The target was a bacterial HIT domain-containing protein: MENRDCFYCSKDQALESLMIEITKLNVSTLYLNKDQTHKGRCIIAFDRHVRELFQLKQEERYYFIEDISNVAKVLDQLFHPDKINFAIYGDLVSHLHIHVVPKVKDSPEWGEAFVNSPKSKKYLSQKNYDDLIHEIKIGLKQGGILNGLT

The starting antibody Fv, numbered sequentially along each chain, was: VH: EVQLVESGGGVVQPGRSLRLSCAASGFTFSDYYMHWVRQAPGKGPEWVAVISARFGITHSADSVKGRFTISRDNSFNTLYLQMNSLGPEDTAVYYCARPDDTRPGAGSPTLLAFWGQGTLVTVSS VL: QSVLTQPPSVSGAPGQRVTISCTGSSSNIGAGNGVHWYQQLPGRAPKLLIFDNNKRPSGVPDRFSGSKSGTSASLAITGLQTEDEAYYYCQSYDDDLKEVVFGGGTKVTVL

Folding the sequences together gives this model.
């Protein structure tokens, strides 16, 4: 189902200004957040335009959770965080998506919710984005998650 | 054809430093996470550290954290291990190892398909 | 201290079957992390023998097989041959330590 006002559906320049597509998953798409204030922060967007978790069919919910869990395992093994935080919002962008945020104990946000839209953002060079995406794809490939990666 | 050749081992006194190198060939070095694994005489292997392929993310075992630093130079296809504050418990054969990303397996550190022949580090008082 | 526990030795006559256990915990083998096995001949580096619990690389004879149940894994060698005399190590990943973990090794002796 397509919604022209949703940047996850249209995959327009608004989406490209915020995140970089890494790969398709079972029922969702993995993106690298351009603001890397939380190193390794990714977003997983459900492929079909739905607003809420409870609107998913049972099999869709199963594979959405598998997609989230598989990505989280890769980020855990790559970044070795102390914890991974997960957050589903949607106040401004209603298309179902989840933030996957590695956290370390030395962070000032330890014990609190991570700041969703930091005032001071941390962007990477294009080479560093490419390298980081490559690392994440290696982890997904080695875990047997990605078809067609060799 | 994958070849990993470690060097830089030797006999050192406790408290000293040593730098190991691993020359890699037969594969695209910058596509692979790389590991160091050590094996003390008469013991099983002990994982030491990993470095990611290009972004330079590293992780080390608690037993060496703060003393050992893994690094790499992708332009020279070389992996390094800087070992500081060495003690007798660090005496081992040190191997570099490459994962096999053509096989199913969990994440970057879990399947060590190719090993070098190792270099001996002896810390003697 | 090895995180994974293996018997220090097993023995068998040529043609017999031997098994090697590898006991872990809920944070490694029991977390669904794969188990890998290595053969190490004297004076040589370890060589991958079994990966992802029960899969064989090209060139490894089918008399080597692996299995996993719960928090434990097992390597079986059937039709034991004199060249099988070596040390065997299991390996997994520990989610809590965030480390690759090995067994202490098992010496297989061919009688």
């Amino acid at each position: 189902m397509e919604n022209r006002d949703c940047f996850y559906c249209s995959k327009d320049q608004a989406l490209e200004s915020l995140m970089i597509e890494i790969t398709k998953l079972n029922v969702s798409t993995l993106y690298l957040n351009k603001d890397q204030t939380h190193k390794g922060r990714c977003i997983i967007a459900f492929d079909r335009h739905v607003r809420e978790l409870f609107q998913l069919k049972q099999e869709e919910r199963y594979y959405f959770i598998e997609d989230i869990s598989n990505v989280a395992k890769v980020l855990d093994q790559l970044f070795h965080p102390d914890k991974i935080n997960f957050a589903i919002y949607g106040d401004l962008v209603s298309h179902l998506h989840i933030h996957v945020v590695p956290k370390v104990k030395d962070s000032p946000e330890w014990g609190e919710a991570f700041v969703n839209s930091p005032k001071s953002k941390k962007y990477l060079s294009q080479k560093n984005y490419d390298d980081l995406i490559h690392e994440i794809k290696i982890g997904l490939k080695q875990g047997g998650i990605l078809n067609g990666l060799t | 054809e994958v070849q990993l050749v470690e060097s830089g081992g030797g006999v050192v006194q406790p408290g000293r430093s040593l730098r190991l190198s691993c020359a890699a060939s037969g594969f695209t070095f910058s596509d692979y996470y790389m590991h160091w694994v050590r094996q003390a005489p008469g013991k099983g292997p002990e994982w030491v550290a990993v470095i990611s392929a290009r972004f330079g993310i590293t992780h080390s075992a608690d037993s060496v954290k703060g003393r050992f630093t893994i690094s790499r130079d992708n332009s020279f296809n070389t992996l390094y291990l800087q070992m500081n504050s060495l003690g007798p418990e660090d005496t081992a054969v040190y191997y570099c190892a490459r994962p096999d990303d053509t096989r199913p397996g969990a994440g970057s550190p879990t399947l060590l398909a190719f090993w070098g022949q190792g270099t001996l580090v002896t810390v003697s008082s | 201290q090895s995180v994974l526990t293996q018997p220090p030795s097993v023995s068998g006559a040529p043609g017999q079957r031997v098994t090697i256990s590898c006991t872990g915990s809920s944070s490694n083998i029991g977390a669904g992390n794969g188990v890998h096995w290595y053969q190490q001949l004297p004076g040589r580096a370890p060589k991958l023998l079994i990966f992802d619990n029960n899969k064989r690389p090209s060139g490894v004879p089918d008399r080597f097989s692996g299995s996993k149940s719960g928090t434990s894994a097992s390597l079986a060698i059937t039709g034991l041959q004199t060249e099988d005399e070596a040390y065997y190590y299991c390996q997994s990943y520990d989610d809590d330590l965030k480390e690759v973990v090995f067994g202490g090794g098992t010496k297989v002796t061919v009688l």

All structures and binding changes here came from computational predictions, not from measurement.

Round 1 tried light N33V in CDR-L1, and the predicted grip on the target loosened. The asparagine had hydrogen-bonded to target K73, which a valine side chain cannot do. Light D95 also lost its salt bridge to K73, and light Y93 its packing against target Q77, so a polar residue here may support its neighbors too. The starting design remained the parent, the best so far on which each round built.

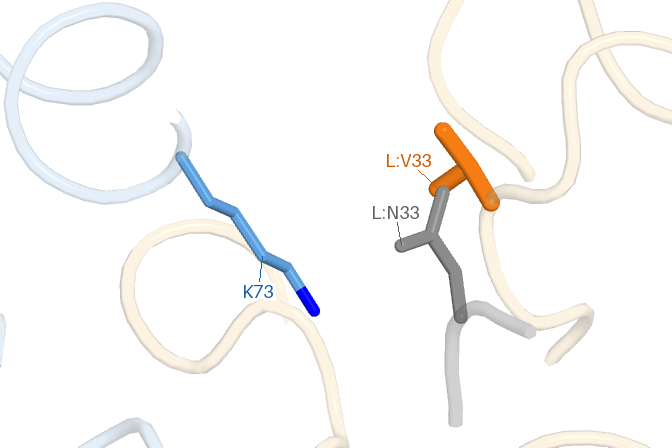
Light N33V beside target K73, with the old side chain gray, the new one orange and target residues blue. The close-ups each come from a single predicted structure, whose polar contacts are dashed; some don't hold up in repeat predictions, and the text doesn't count them.

In round 2, heavy G56F in CDR-H2 seemed to favor complex formation in the model. Glycine and phenylalanine both only grazed target E135, so the contacts did not explain the gain. This variant became the parent.

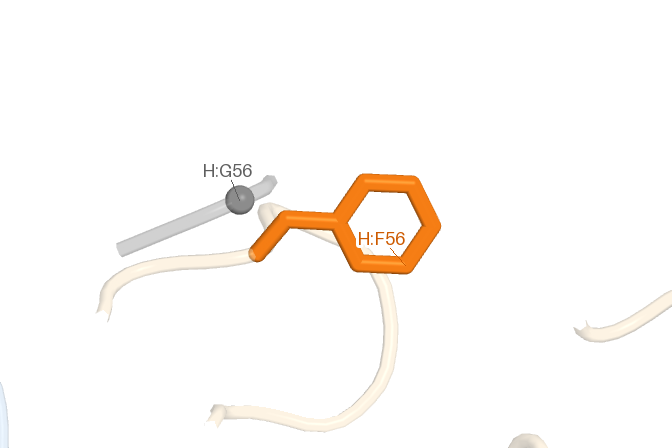
Heavy G56F, with no target residue close enough to be drawn.

The round 3 binder, bearing heavy F55Y/P99I, was predicted to stick better than the parent. In CDR-H2, tyrosine kept the phenylalanine's packing against target N128, D131, L132 and E135, and its backbone hydrogen bond to E135. A hydroxyl may suit that largely polar patch. In CDR-H3, isoleucine brushed target I138, where proline had made no lasting contact. The pose shifted, adding a bond from the heavy D31 backbone to target H134 and packing of heavy P109 against target G139, while breaking a backbone bond between heavy S108 and target Q142. Neither edit could be credited alone, and both were carried forward.

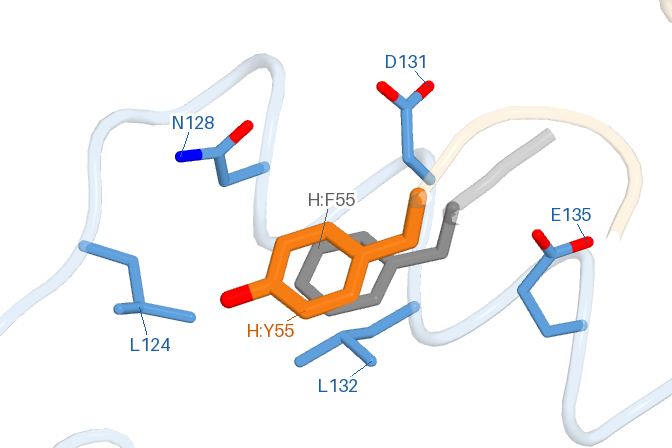
Heavy F55Y among target L124, N128, D131, L132 and E135.

With light D52N in round 4, the modelled grip neither tightened nor loosened. Neither residue at this CDR-L2 position held a contact with the target, which probably explains why removing the charge mattered little. The parent was kept.

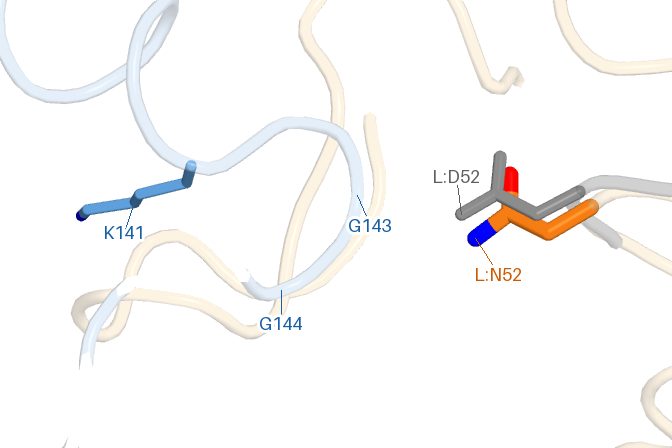
Light D52N with target K141, G143 and G144.

In round 5, heavy T110N in CDR-H3 appeared to leave predicted complex formation unaffected. Asparagine grazed target Q77, where threonine had no stable contact. In a shifted pose, heavy I99 met target Q142 and heavy D101 formed a salt bridge with target K141, but the new heavy D31 and P109 contacts and the bridge from light D95 to target K73 were lost. These changes may have cancelled out, and the edit was dropped.

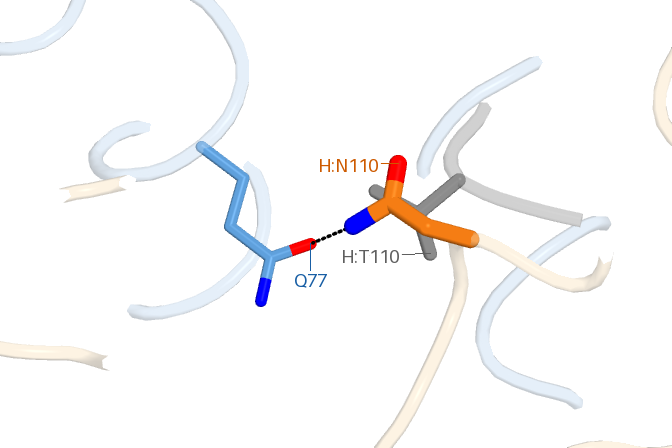
Heavy T110N near target Q77.

The round 6 binder, bearing light K98N in CDR-L3, was predicted to stick far worse than the parent. The lysine had formed a salt bridge with target D76, lain against H80 and hydrogen-bonded to the backbone of P81. Asparagine, shorter and uncharged, did none of this and ended up against target G148 in a different pose. The lysine's reach and charge probably anchored the binder, and it was retained.

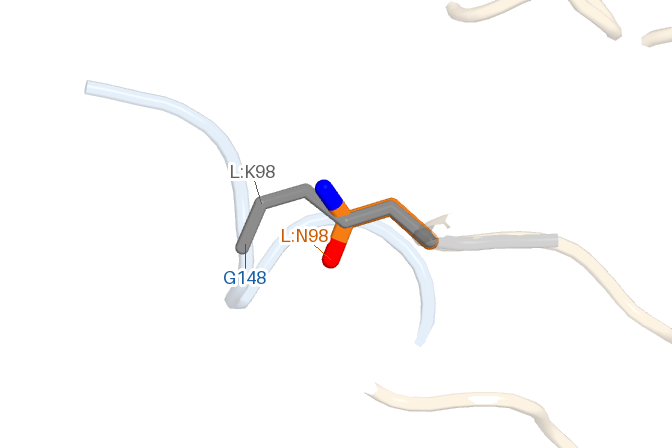
Light K98N near target G148, with the old binder laid onto the new pose.

Round 7 tried heavy H59F in CDR-H2, and the computed grip loosened. Both rings rested against target H80, but the pose shifted, and lost contacts included the backbone bonds from heavy Y55 to target E135 and from heavy D31 to target H134. The smaller, polar histidine may have seated the loop better. The parent stood.

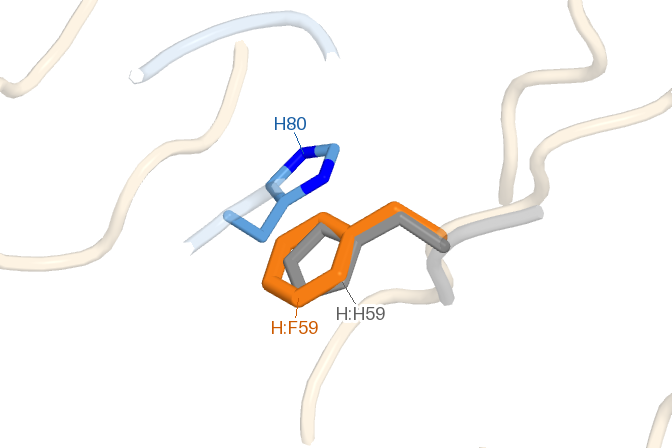
Heavy H59F against target H80.

In round 8, heavy R54E/D100E seemed to strongly disfavor complex formation in the model. No reliable pose emerged, so new contacts could not be read. In CDR-H2, R54 had lain against target D131 and H134 with its backbone bonded to E135, while heavy D100 in CDR-H3 had no lasting contact. Glutamate at 54 could have been repelled by the two target acids, though the edits were not separated. Both were discarded.

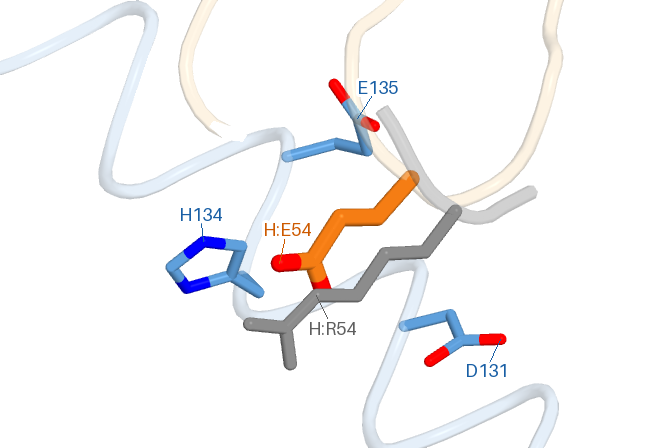
Heavy R54E with target D131, H134 and E135.

The round 9 binder, bearing heavy R54W and light K55T, was predicted to stick worse than the parent. Tryptophan kept the arginine's contacts and added a hydrogen bond to target D131, but the pose shifted and heavy Y33 lost its hold on target L78 and the E135 backbone. Light position 55, in CDR-L2, had no stable contact before or after. Extra bulk or lost charge at heavy 54 was a plausible but unisolated cause, and neither edit was kept.

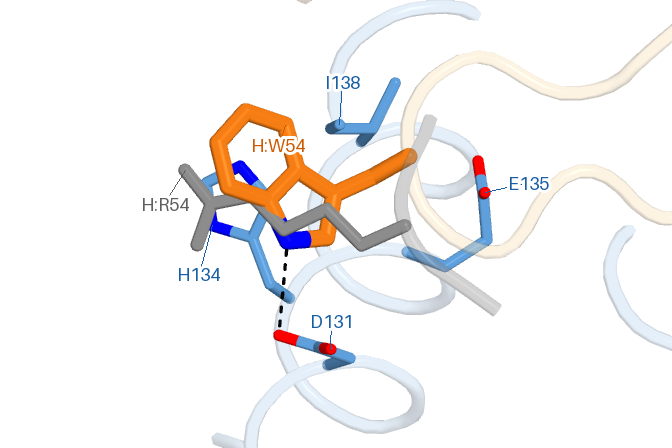
Heavy R54W beside target D131, H134, E135 and I138.

With heavy T110L/L111M in round 10, the predicted grip loosened sharply. Neither original CDR-H3 residue had engaged the target; L110 only brushed target Q77, and M111 stayed clear. The shifted pose lost the heavy P109 contact with target G139 and gained the bridge from heavy D101 to target K141. Round 5 had done likewise at no cost, so the contacts did not account for the drop. The parent was unchanged.

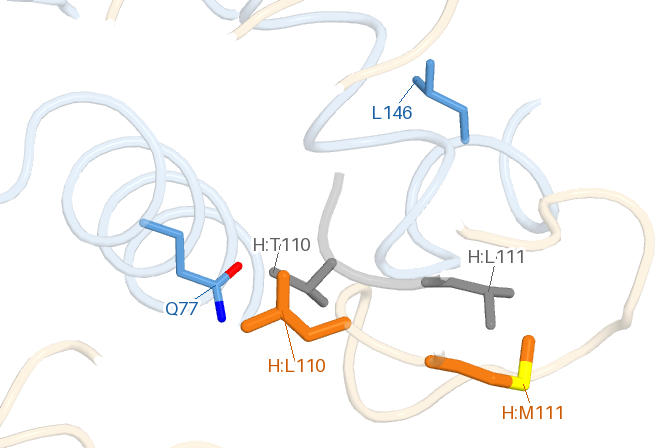
Heavy T110L/L111M with target Q77 and L146.

In round 11, heavy S108G in CDR-H3 seemed to favor complex formation in the model. Serine had grazed target I138, and glycine grazed Q142 instead. Glycine's flexibility may have let the loop settle against the helix, although no firm new contact showed this. The variant became the parent.

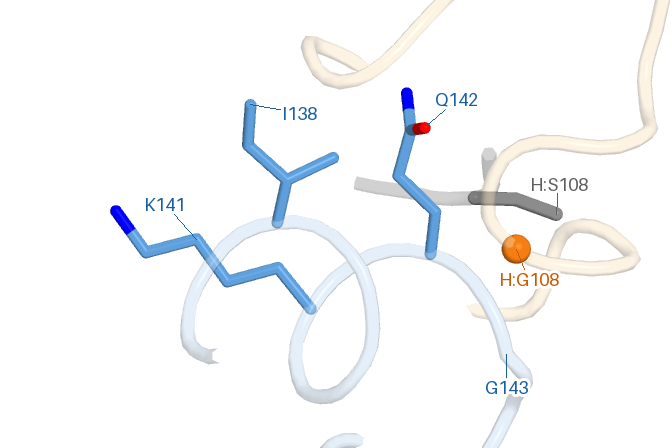
Heavy S108G near target I138, K141, Q142 and G143.

The round 12 binder, bearing heavy G105P and light Y93R, was predicted to stick far worse than the parent. In CDR-L3, arginine kept the tyrosine's packing against target Q77 and gained a salt bridge to D76, but brought its positive charge close to K73. In CDR-H3, glycine had skimmed target K141, whereas proline skimmed Q142, G143, G144 and N147. Charge repulsion or a stiffened loop could have been responsible, and both edits were dropped.

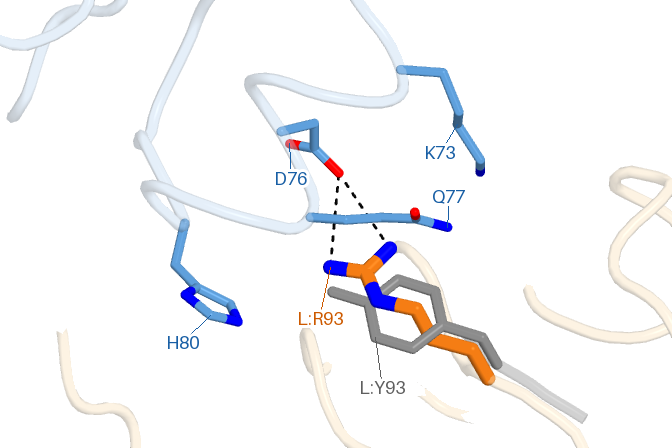
Light Y93R among target K73, D76, Q77 and H80.

Round 13 tried heavy S52L in CDR-H2, and the modelled grip loosened. Serine had hydrogen-bonded to target E135, while leucine merely pressed against E135 and L78. The pose shifted, and heavy I57 lost its contact with target L78. New hydrogen bonds from heavy H59 apparently did not compensate for removing a small donor beside the glutamate. Serine was retained.

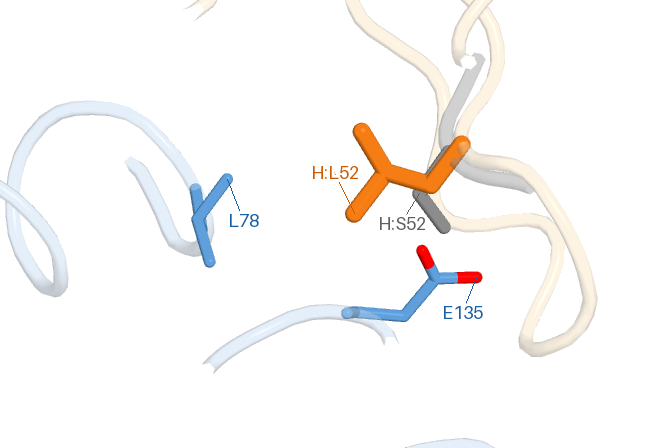
Heavy S52L beside target L78 and E135.

In round 14, heavy R54Y seemed to strongly disfavor complex formation in the model. Tyrosine kept the arginine's contacts and spread onto target E135 and I138, but heavy Y33 in CDR-H1 lost its packing against I138 and its bond to the E135 backbone. As with tryptophan, the ring may have crowded Y33. All three replacements at 54 also removed a positive charge beside an acidic patch. The parent stood.

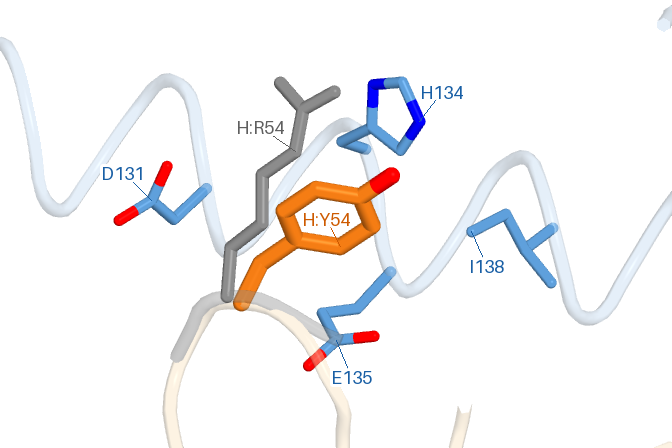
Heavy R54Y against target D131, H134, E135 and I138.

The round 15 binder, bearing heavy G107Y and light Y93D, was predicted to stick far worse than the parent. In CDR-H3, glycine had grazed target Q142, but tyrosine lay against K73. Light D93 met target I145 in place of Q77, and in the shifted pose heavy Y33 lost its packing against target L78 and E135. Either added bulk in the heavy loop or loss of the light-chain ring could have unseated the binder. Neither edit was kept.

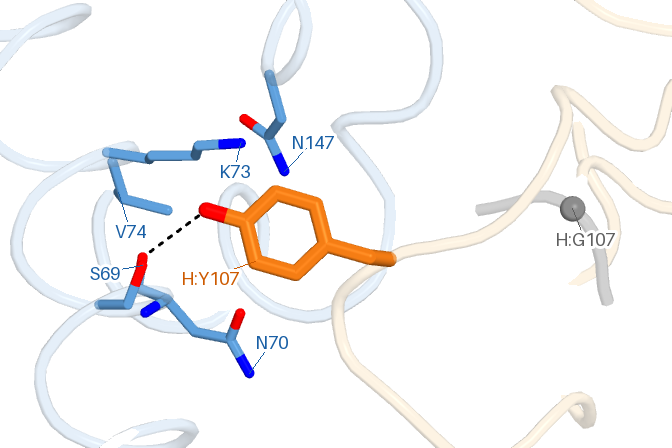
Heavy G107Y with target S69, N70, K73, V74 and N147, with the old binder laid onto the new pose.

With heavy G107S and light D95Y in round 16, the predicted grip loosened sharply. In CDR-L3, aspartate had formed a salt bridge with target K73 despite sitting near the like-charged D76; tyrosine simply rested against D76. Heavy S107 brushed target Q77 rather than Q142, and the heavy A106 backbone gained a bond to target K73. The lost bridge may have contributed, but round 5 had shed it harmlessly, and both variants lacking heavy G107 fared poorly. Both edits were discarded.

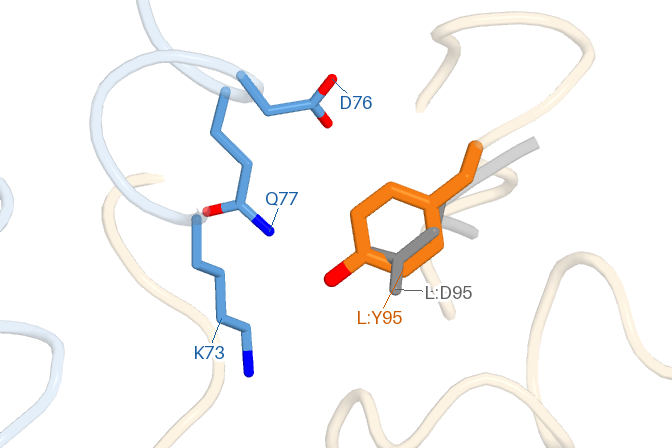
Light D95Y beside target K73, D76 and Q77.

The best design came from round 11 and carried heavy F55Y/G56F/P99I/S108G. It was predicted to bind far better than the start, with a confidently modelled interface: VH: EVQLVESGGGVVQPGRSLRLSCAASGFTFSDYYMHWVRQAPGKGPEWVAVISARYFITHSADSVKGRFTISRDNSFNTLYLQMNSLGPEDTAVYYCARIDDTRPGAGGPTLLAFWGQGTLVTVSS VL: QSVLTQPPSVSGAPGQRVTISCTGSSSNIGAGNGVHWYQQLPGRAPKLLIFDNNKRPSGVPDRFSGSKSGTSASLAITGLQTEDEAYYYCQSYDDDLKEVVFGGGTKVTVL

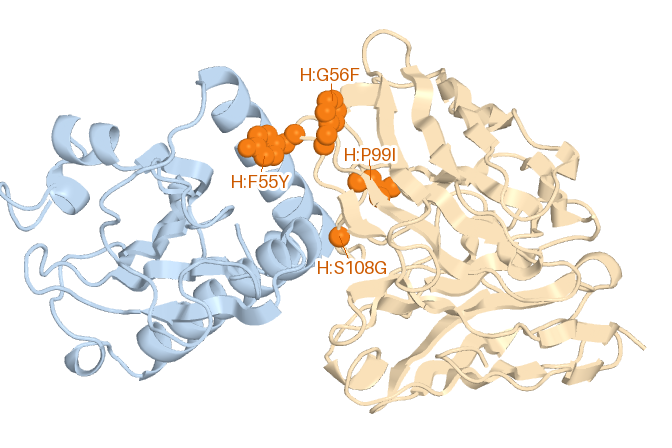
The final complex, with the target pale blue, the binder pale orange and side chains that differ from the start as orange spheres.

The predictions favored a binder that holds two patches. On the target helix from N128 to I138, E135 took hydrogen bonds from heavy S52 and the backbone of heavy 53 to 55. This patch suited a small donor at heavy 52, arginine at 54 and aromatic rings at 33 and 55. The target stretch from K73 to P81 suited lysine at light 98 and polar side chains at light 33 and heavy 59, with light Y93, light D95 and heavy I57 completing the contact. At the margins, the predictions favored phenylalanine at heavy 56 and glycine at heavy 108, for reasons the contacts left open.

They disfavored hydrophobic replacements for the polar contacts, a ring at heavy 54, and removing the light 98 lysine. An acid at heavy 54, a charge at light 93 and loss of the glycines at heavy 105 or 107 also looked risky, though these were only tried in pairs.